Reshaping a minibinder for a bacterial tRNA-binding domain

Our target is a tRNA-binding domain-containing protein from candidate phyla bacteria: MIKQAISHTDFEKLDLRVGRVVDCQAPEWSDKLLEFTVDFGDEFGKKTVLAGVKKYFQPDFFQGRLFVFIVNLAERKMGQGVSQGMMLMVDEAEKPIPLEITEPAAEGSVIR

Our starting design is a helical minibinder of 79 residues: GLKMSDFTPEQIAALAQIVGDYLKTQDEFDADFAADYAKWVLVKEFGIKPTPELEEDLVEFFEENLEELAALAKYLASQ

The two are predicted to dock like this:
């Protein structure tokens, strides 16, 4: 079902950025989570993001690659970790598909 | 499913601490991620045998006992 319409002003509240995964770890304390260290450039710096995708991806899949993130979510405790944003993915039943930036773009570039 | 009486006092304190730590910073409790971490704690720290059902049983346990565990966490933090 298509969600209820929102205003352009409401959409502008989302801070969507290009981020580079500079490190990805599978925390020993979780069967579900990967933990990303993501570089958003000089303004935002590096942030920690967690995602429940461990069963679908090896950590090195993400290393050095650029993806789409929302960076202005309230911090969320996920098990023992704290996530400072979210990597956007296609919600496929078989396996989520991360939204990768495949052409050159600076870390922290705004997505609108 | 799992009940409070299935755990030792030390195990209950650890489970309550997980709830308490979660609720310090979060408006909503996430039983799935709490159970994922709690499973690791029980297996590694307390030697509980890992069964295929343990995580789902812990999800239900947290959902059924959230208020009691939260109250215990507050009590323990006050000591």
């Amino acid at each position: 079902m298509i969600k209820q319409a929102i205003s352009h002003t409401d959409f502008e509240k989302l801070d969507l950025r290009v981020g580079r995964v500079v490190d990805c770890q599978a925390p020993e304390w979780s069967d579900k989570l990967l933990e990303f260290t993501v570089d958003f450039g000089d303004e935002f710096g590096k942030k920690t993001v967690l995602a429940g995708v461990k069963k679908y991806f090896q950590p090195d899949f993400f290393q050095g690659r650029l993806f789409v993130f929302i960076v202005n979510l309230a911090e969320r405790k996920m098990g023992q970790g704290v996530s400072q944003g979210m990597m956007l993915m296609v919600d496929e039943a078989e396996k989520p598909i991360p939204l990768e930036i495949t052409e050159p773009a600076a870390e922290g570039s705004v997505i609108r | 499913g799992l009940k409070m009486s299935d755990f030792t006092p030390e195990q209950i304190a650890a489970l309550a601490q997980i709830v308490g730590d979660y609720l310090k910073t979060q408006d909503e409790f996430d039983a799935d991620f709490a159970a994922d971490y709690a499973k690791w704690v029980l297996v590694k720290e307390f030697g509980i045998k890992p069964t295929p059902e343990l995580e789902e049983d812990l999800v239900e346990f947290f959902e059924e006992n959230l208020e009691e565990l939260a109250a215990l966490a507050k009590y323990l933090a006050s000591q």

On the target, the site combines a short strand, Arg76 to Met78, with the loop residues flanking it, another loop running from Glu28 to Leu33, and Gly52. Every structure and every shift in binding here is computed, and none is measured.

1. Here W40F keeps predicted binding about steady. Trp40, in the binder's second helix, lies against target Glu28 and Trp29 and hydrogen-bonds to the Glu28 backbone. Phenylalanine keeps the packing but cannot make that bond, which suggests the ring matters more. We stay with tryptophan.

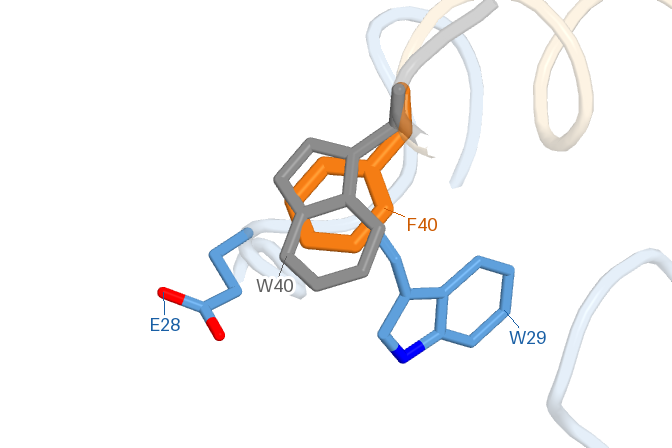
W40F beside target Glu28 and Trp29, with the old side chain gray, the new one orange and the target's residues blue. The close-ups each come from a single predicted structure, whose polar contacts are dashed; only those that persist from model to model count as bonds in the text.

2. So here's the deal with Y22R, D30L and D36E: the mutant is predicted to bind far worse. Binder Tyr22 normally rests on target Lys77, Asp30 pairs with target Arg76, and Asp36 hydrogen-bonds to target Ser30 and the Asp31 backbone. No reliable complex emerges, so we can't single out a cause.

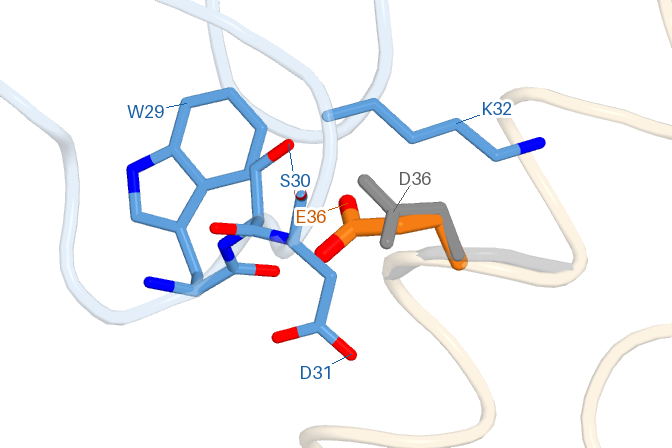
D36E, overlaid on the earlier pose, with target Ser30, Asp31 and Lys32.

3. The predicted outcome for Q26F with D36Y, compared with the best design so far, is a large loss. Binder Gln26 and Asp36 both hydrogen-bond to the target's backbone. Bulky rings may suit those polar spots poorly, but without a trustworthy pose that remains a guess.

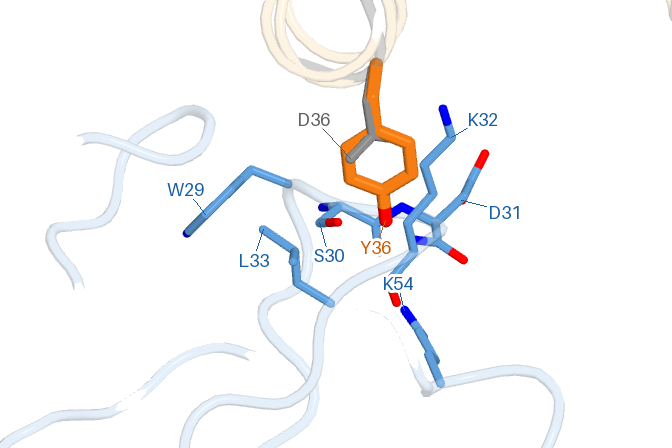
D36Y, overlaid on the earlier pose, with the target's Trp29 to Leu33 loop.

4. Benchmarked against the best design so far, Q26N ranks higher for predicted binding. In this binder loop, asparagine keeps glutamine's contact with target Arg76 and its hydrogen bond to the Lys77 backbone, but stops packing on Lys77. Perhaps the shorter, less flexible amide makes that bond more cheaply. We carry it forward.

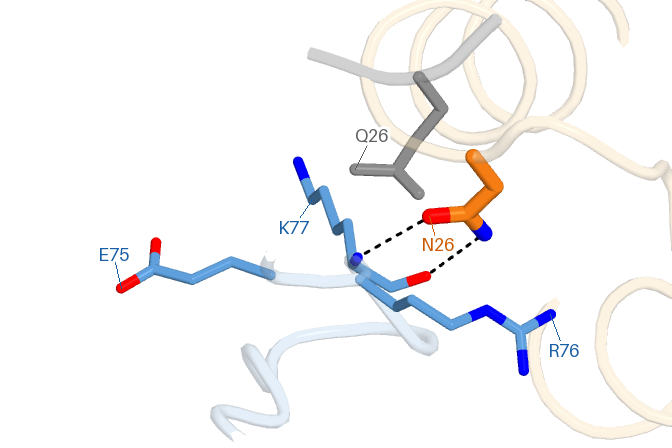
Q26N beside target Glu75, Arg76 and Lys77.

5. The binder bearing Y22M and F33L is predicted to outperform the best design so far. Tyr22, in the first helix, now only grazes target Lys77, and methionine finds no lasting contact. In the second helix, Phe33 touches target Lys32, Leu33, Gly52 and Met78, whereas leucine reaches only Leu33. These contacts don't explain the gain. We keep both changes.

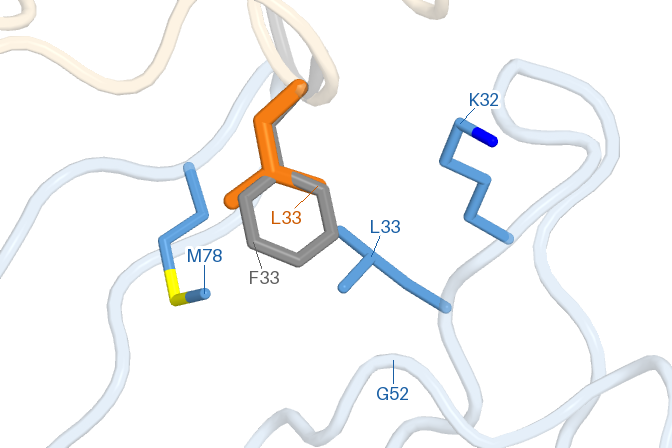
F33L among target Lys32, Leu33, Gly52 and Met78.

6. Here K39R sharply lowers predicted binding. Binder Lys39 forms a salt bridge with target Asp31, and with arginine we get no dependable pose. The charge is unchanged, so the longer side chain and its broad tip may simply fit badly.

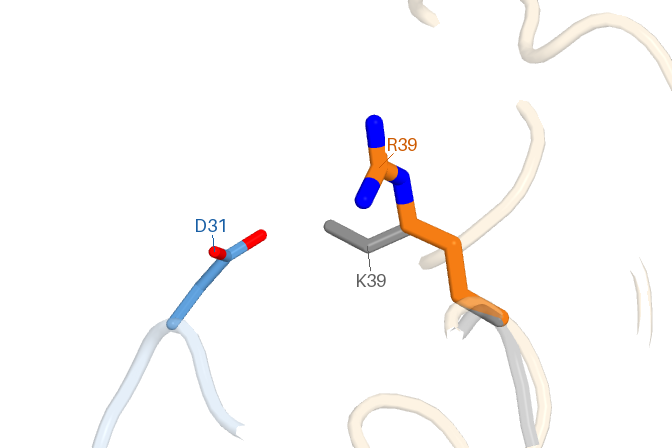
K39R, overlaid on the earlier pose, beside target Asp31.

7. With T25V, E28Y and L33Y, the story is better predicted binding. In the binder's loop, Val25 gives up threonine's hydrogen bond to the target's Lys77 backbone but packs along Glu75, Arg76 and Lys77. Tyr28 hydrogen-bonds to target Arg76, where glutamate had no steady partner. Tyr33 adds target Lys32 and Met78 to its contact with Leu33. The broader packing may outweigh a lost salt bridge between binder Asp21 and target Lys77. All three changes go forward, with no way to divide the credit.

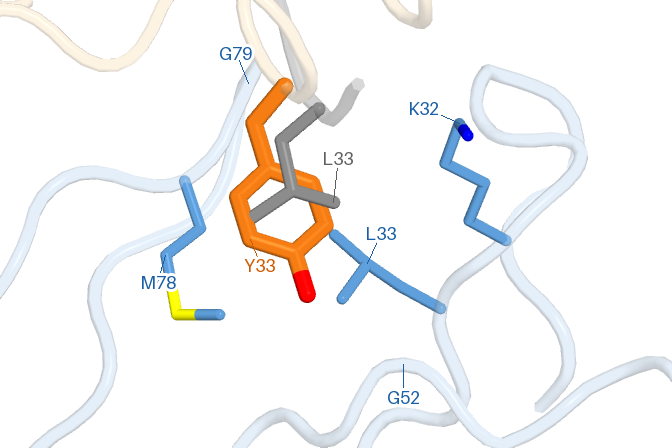
L33Y among target Lys32, Leu33, Gly52 and Met78.

8. The predicted outcome for D30S is a gain over the best design so far. Binder Asp30 has a salt bridge with target Arg76, while serine makes no steady contact. But its loop neighbors shift: Tyr28 packs on Arg76, and Asn26 leaves Arg76 and Lys77 to touch target Ala74 and hydrogen-bond to the Glu75 backbone. That arrangement may be worth more than the charge pair. We keep the serine.

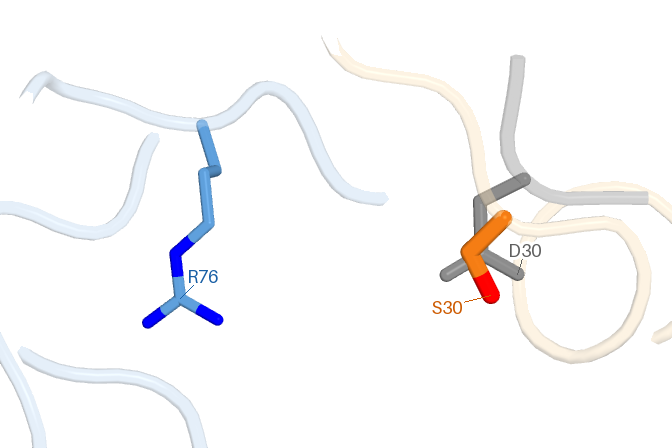
D30S near target Arg76.

9. Set against the best design so far, Y33F ranks about equally for predicted binding. Either ring packs on target Leu33 and Met78, so the hydroxyl seems to add little at this hydrophobic patch. Tyrosine stays.

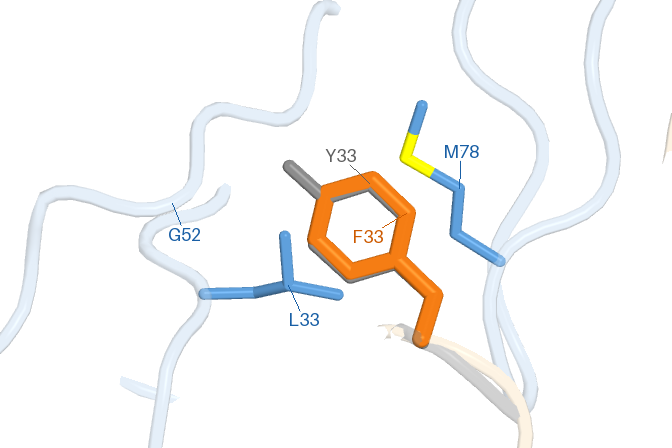
Y33F beside target Leu33, Gly52 and Met78.

10. The binder bearing D21Q, D32W and Y33I is predicted to fall far short of the best design so far. Both aspartates only brush the target, whereas Gln21 packs on its Lys77 and Trp32 on its Lys32 and Gly52. Ile33 still meets target Leu33 and Met78. However, binder Val25 and Asn26 lose their hold on target Ala74 and Glu75, so the added contacts may come at the loop's expense.

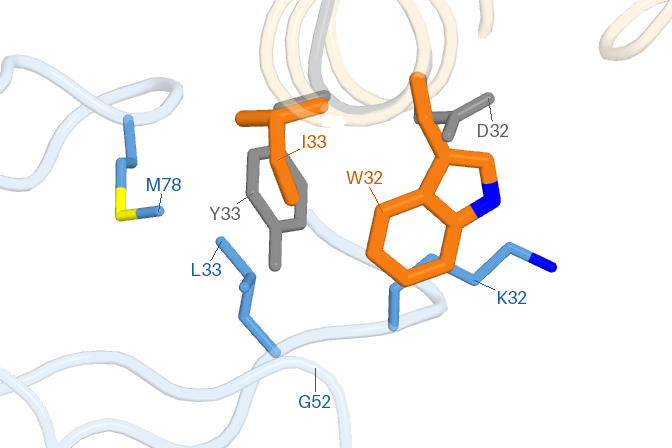
Y33I and D32W with target Lys32, Leu33, Gly52 and Met78.

11. Here D21M, D36K and E55A greatly weaken predicted binding, leaving no credible pose. Binder Asp21 hardly reaches target Lys77, but Asp36 supplies hydrogen bonds, and Glu55, in the third helix, pairs with target Lys32. Both of those acids sit near target Asp31, so replacing them could ease repulsion. Yet it also removes the salt bridge and may bring a positive charge beside Lys32.

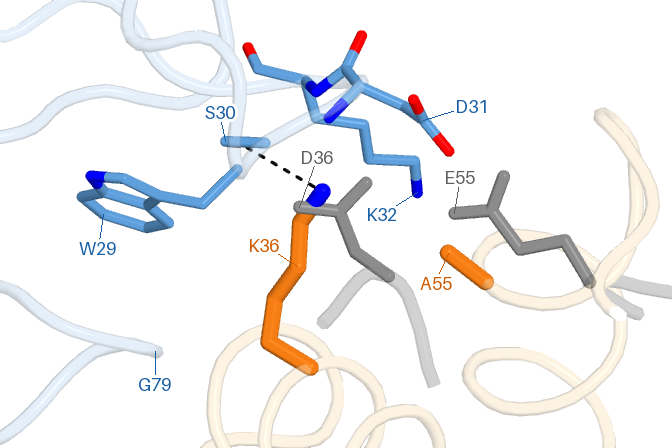
D36K and E55A with the target's Trp29 to Lys32 loop.

12. So here's the deal with Y28G, Y37M and K39R: predicted binding is far worse, with no convincing complex. The binder gives up one ring on target Arg76 and another, Tyr37, that lies against target Trp29 and Gly79 and hydrogen-bonds to Gln80. Since K39R is damaging alone, we learn little about either tyrosine.

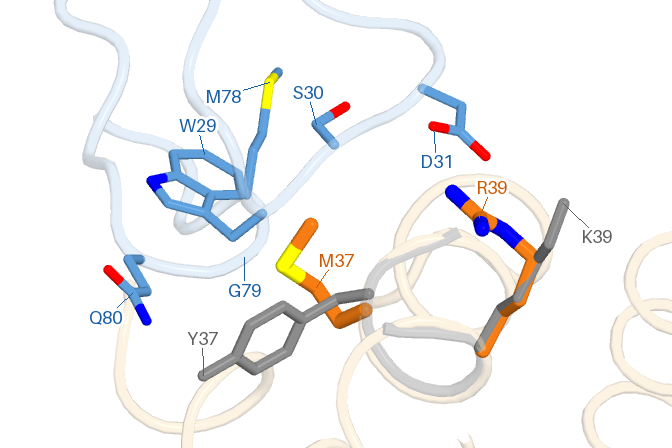
Y37M and K39R, overlaid on the earlier pose, with target Trp29, Asp31, Gly79 and Gln80.

13. The predicted outcome for D21P with Y28L is a steep loss against the best design so far. Binder Pro21 touches target Lys77 more than aspartate does, but Leu28 loses tyrosine's contact with target Arg76. Binder Met22 and Val25 also slip off Lys77. Proline may distort the first helix, or Arg76 may need a flat ring to lean on.

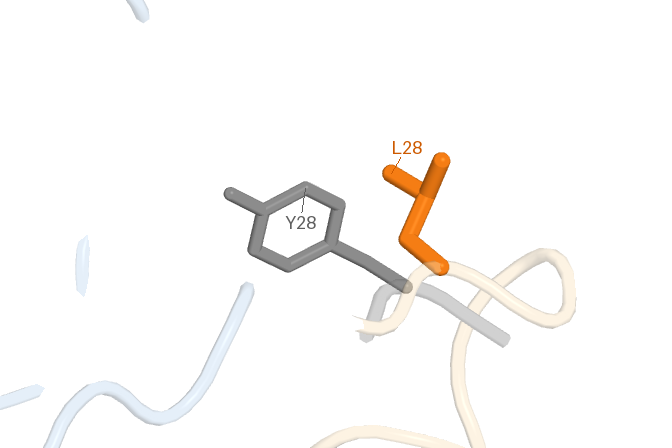
Y28L, with the old binder laid onto the new pose and no target residue close enough to draw.

14. Benchmarked against the best design so far, the mutant with Y28M, D32E and K39Y ranks far lower for predicted binding. It removes the ring on target Arg76 and the positive charge facing target Asp31, and lengthens a binder acid that only skims target Lys32. The pose is too uncertain to tell us which matters.

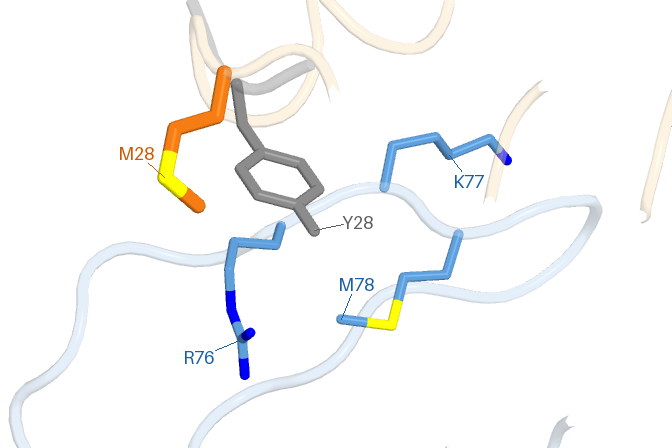
Y28M, overlaid on the earlier pose, with target Arg76, Lys77 and Met78.

15. The binder bearing V19F, V25G and W40H is predicted to underperform the best design so far by a wide margin. Binder position 19 has no steady target contact either way. Gly25 loses valine's packing along target Glu75 to Lys77, and His40 keeps target Trp29 but loses Glu28. Binder Asn26 also lets go of Ala74 and Glu75. Asp21 regains its salt bridge with target Lys77, apparently too little to compensate.

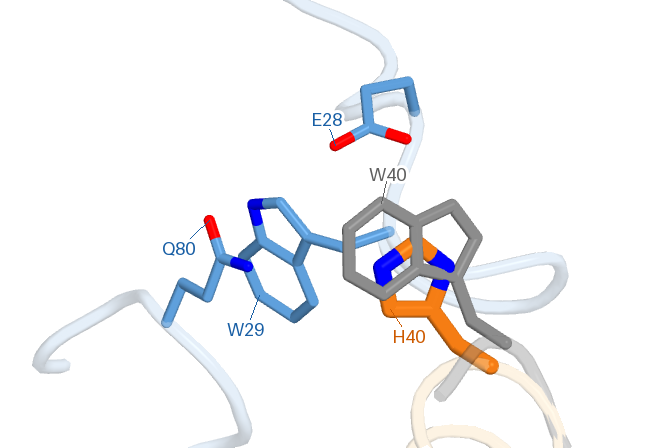
W40H beside target Glu28, Trp29 and Gln80.

16. Here Y33D lowers predicted binding sharply. The binder's ring on target Leu33 and Met78 gives way to an aspartate that pairs with target Arg76. Binder Asn26 returns to Arg76 and the Lys77 backbone, and Met22 loses Lys77. A salt bridge seems a poor substitute for covering the hydrophobic patch.

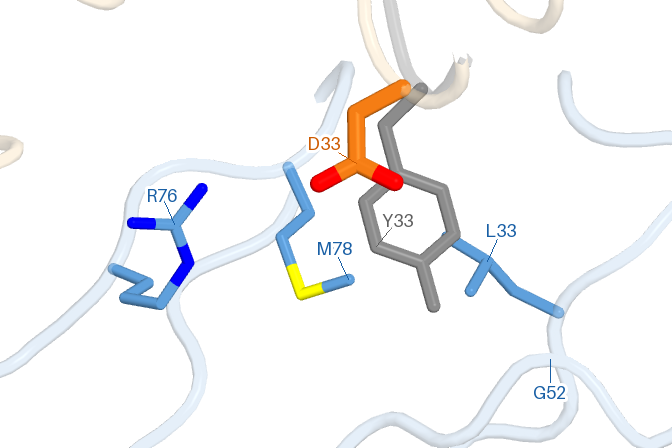
Y33D among target Leu33, Gly52, Arg76 and Met78.

The best design overall is mutant 8, which carries Y22M, T25V, Q26N, E28Y, D30S and F33Y. It has a confidently modelled interface and is predicted to bind far better than the start: GLKMSDFTPEQIAALAQIVGDMLKVNDYFSADYAADYAKWVLVKEFGIKPTPELEEDLVEFFEENLEELAALAKYLASQ

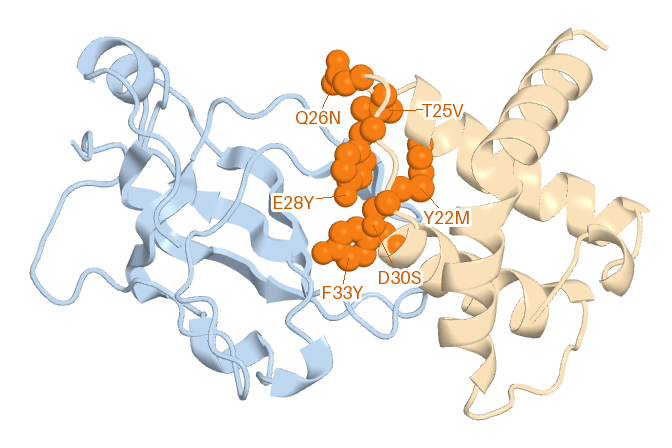
The final complex, with the target pale blue, the binder pale orange and side chains that differ from the start as orange spheres.

So what does this target want? The predictions favor hydrophobic cover from binder position 33 over target Leu33 and Met78, with tyrosine and phenylalanine about equal. Likewise, either tryptophan or phenylalanine serves at position 40, against target Glu28 and Trp29.

Along the target's Ala74 to Lys77 stretch, they favor a short amide at binder position 26 and serine over aspartate at 30. Met22, Val25 and Tyr28 supply packing there, though none is tested alone.

Around the target's other loop, the favored design keeps Lys39 facing Asp31, Glu55 facing Lys32, Asp36 hydrogen-bonded to Ser30 and Tyr37 against Trp29. Of these, only Lys39 is tested by itself.

The clearest things to avoid are arginine at binder position 39 and aspartate at 33. Be wary, too, of replacing Asp36 or Tyr28, since every mutant that does so is predicted to be far worse, although each carries other changes. And judge a new salt bridge by the packing it displaces.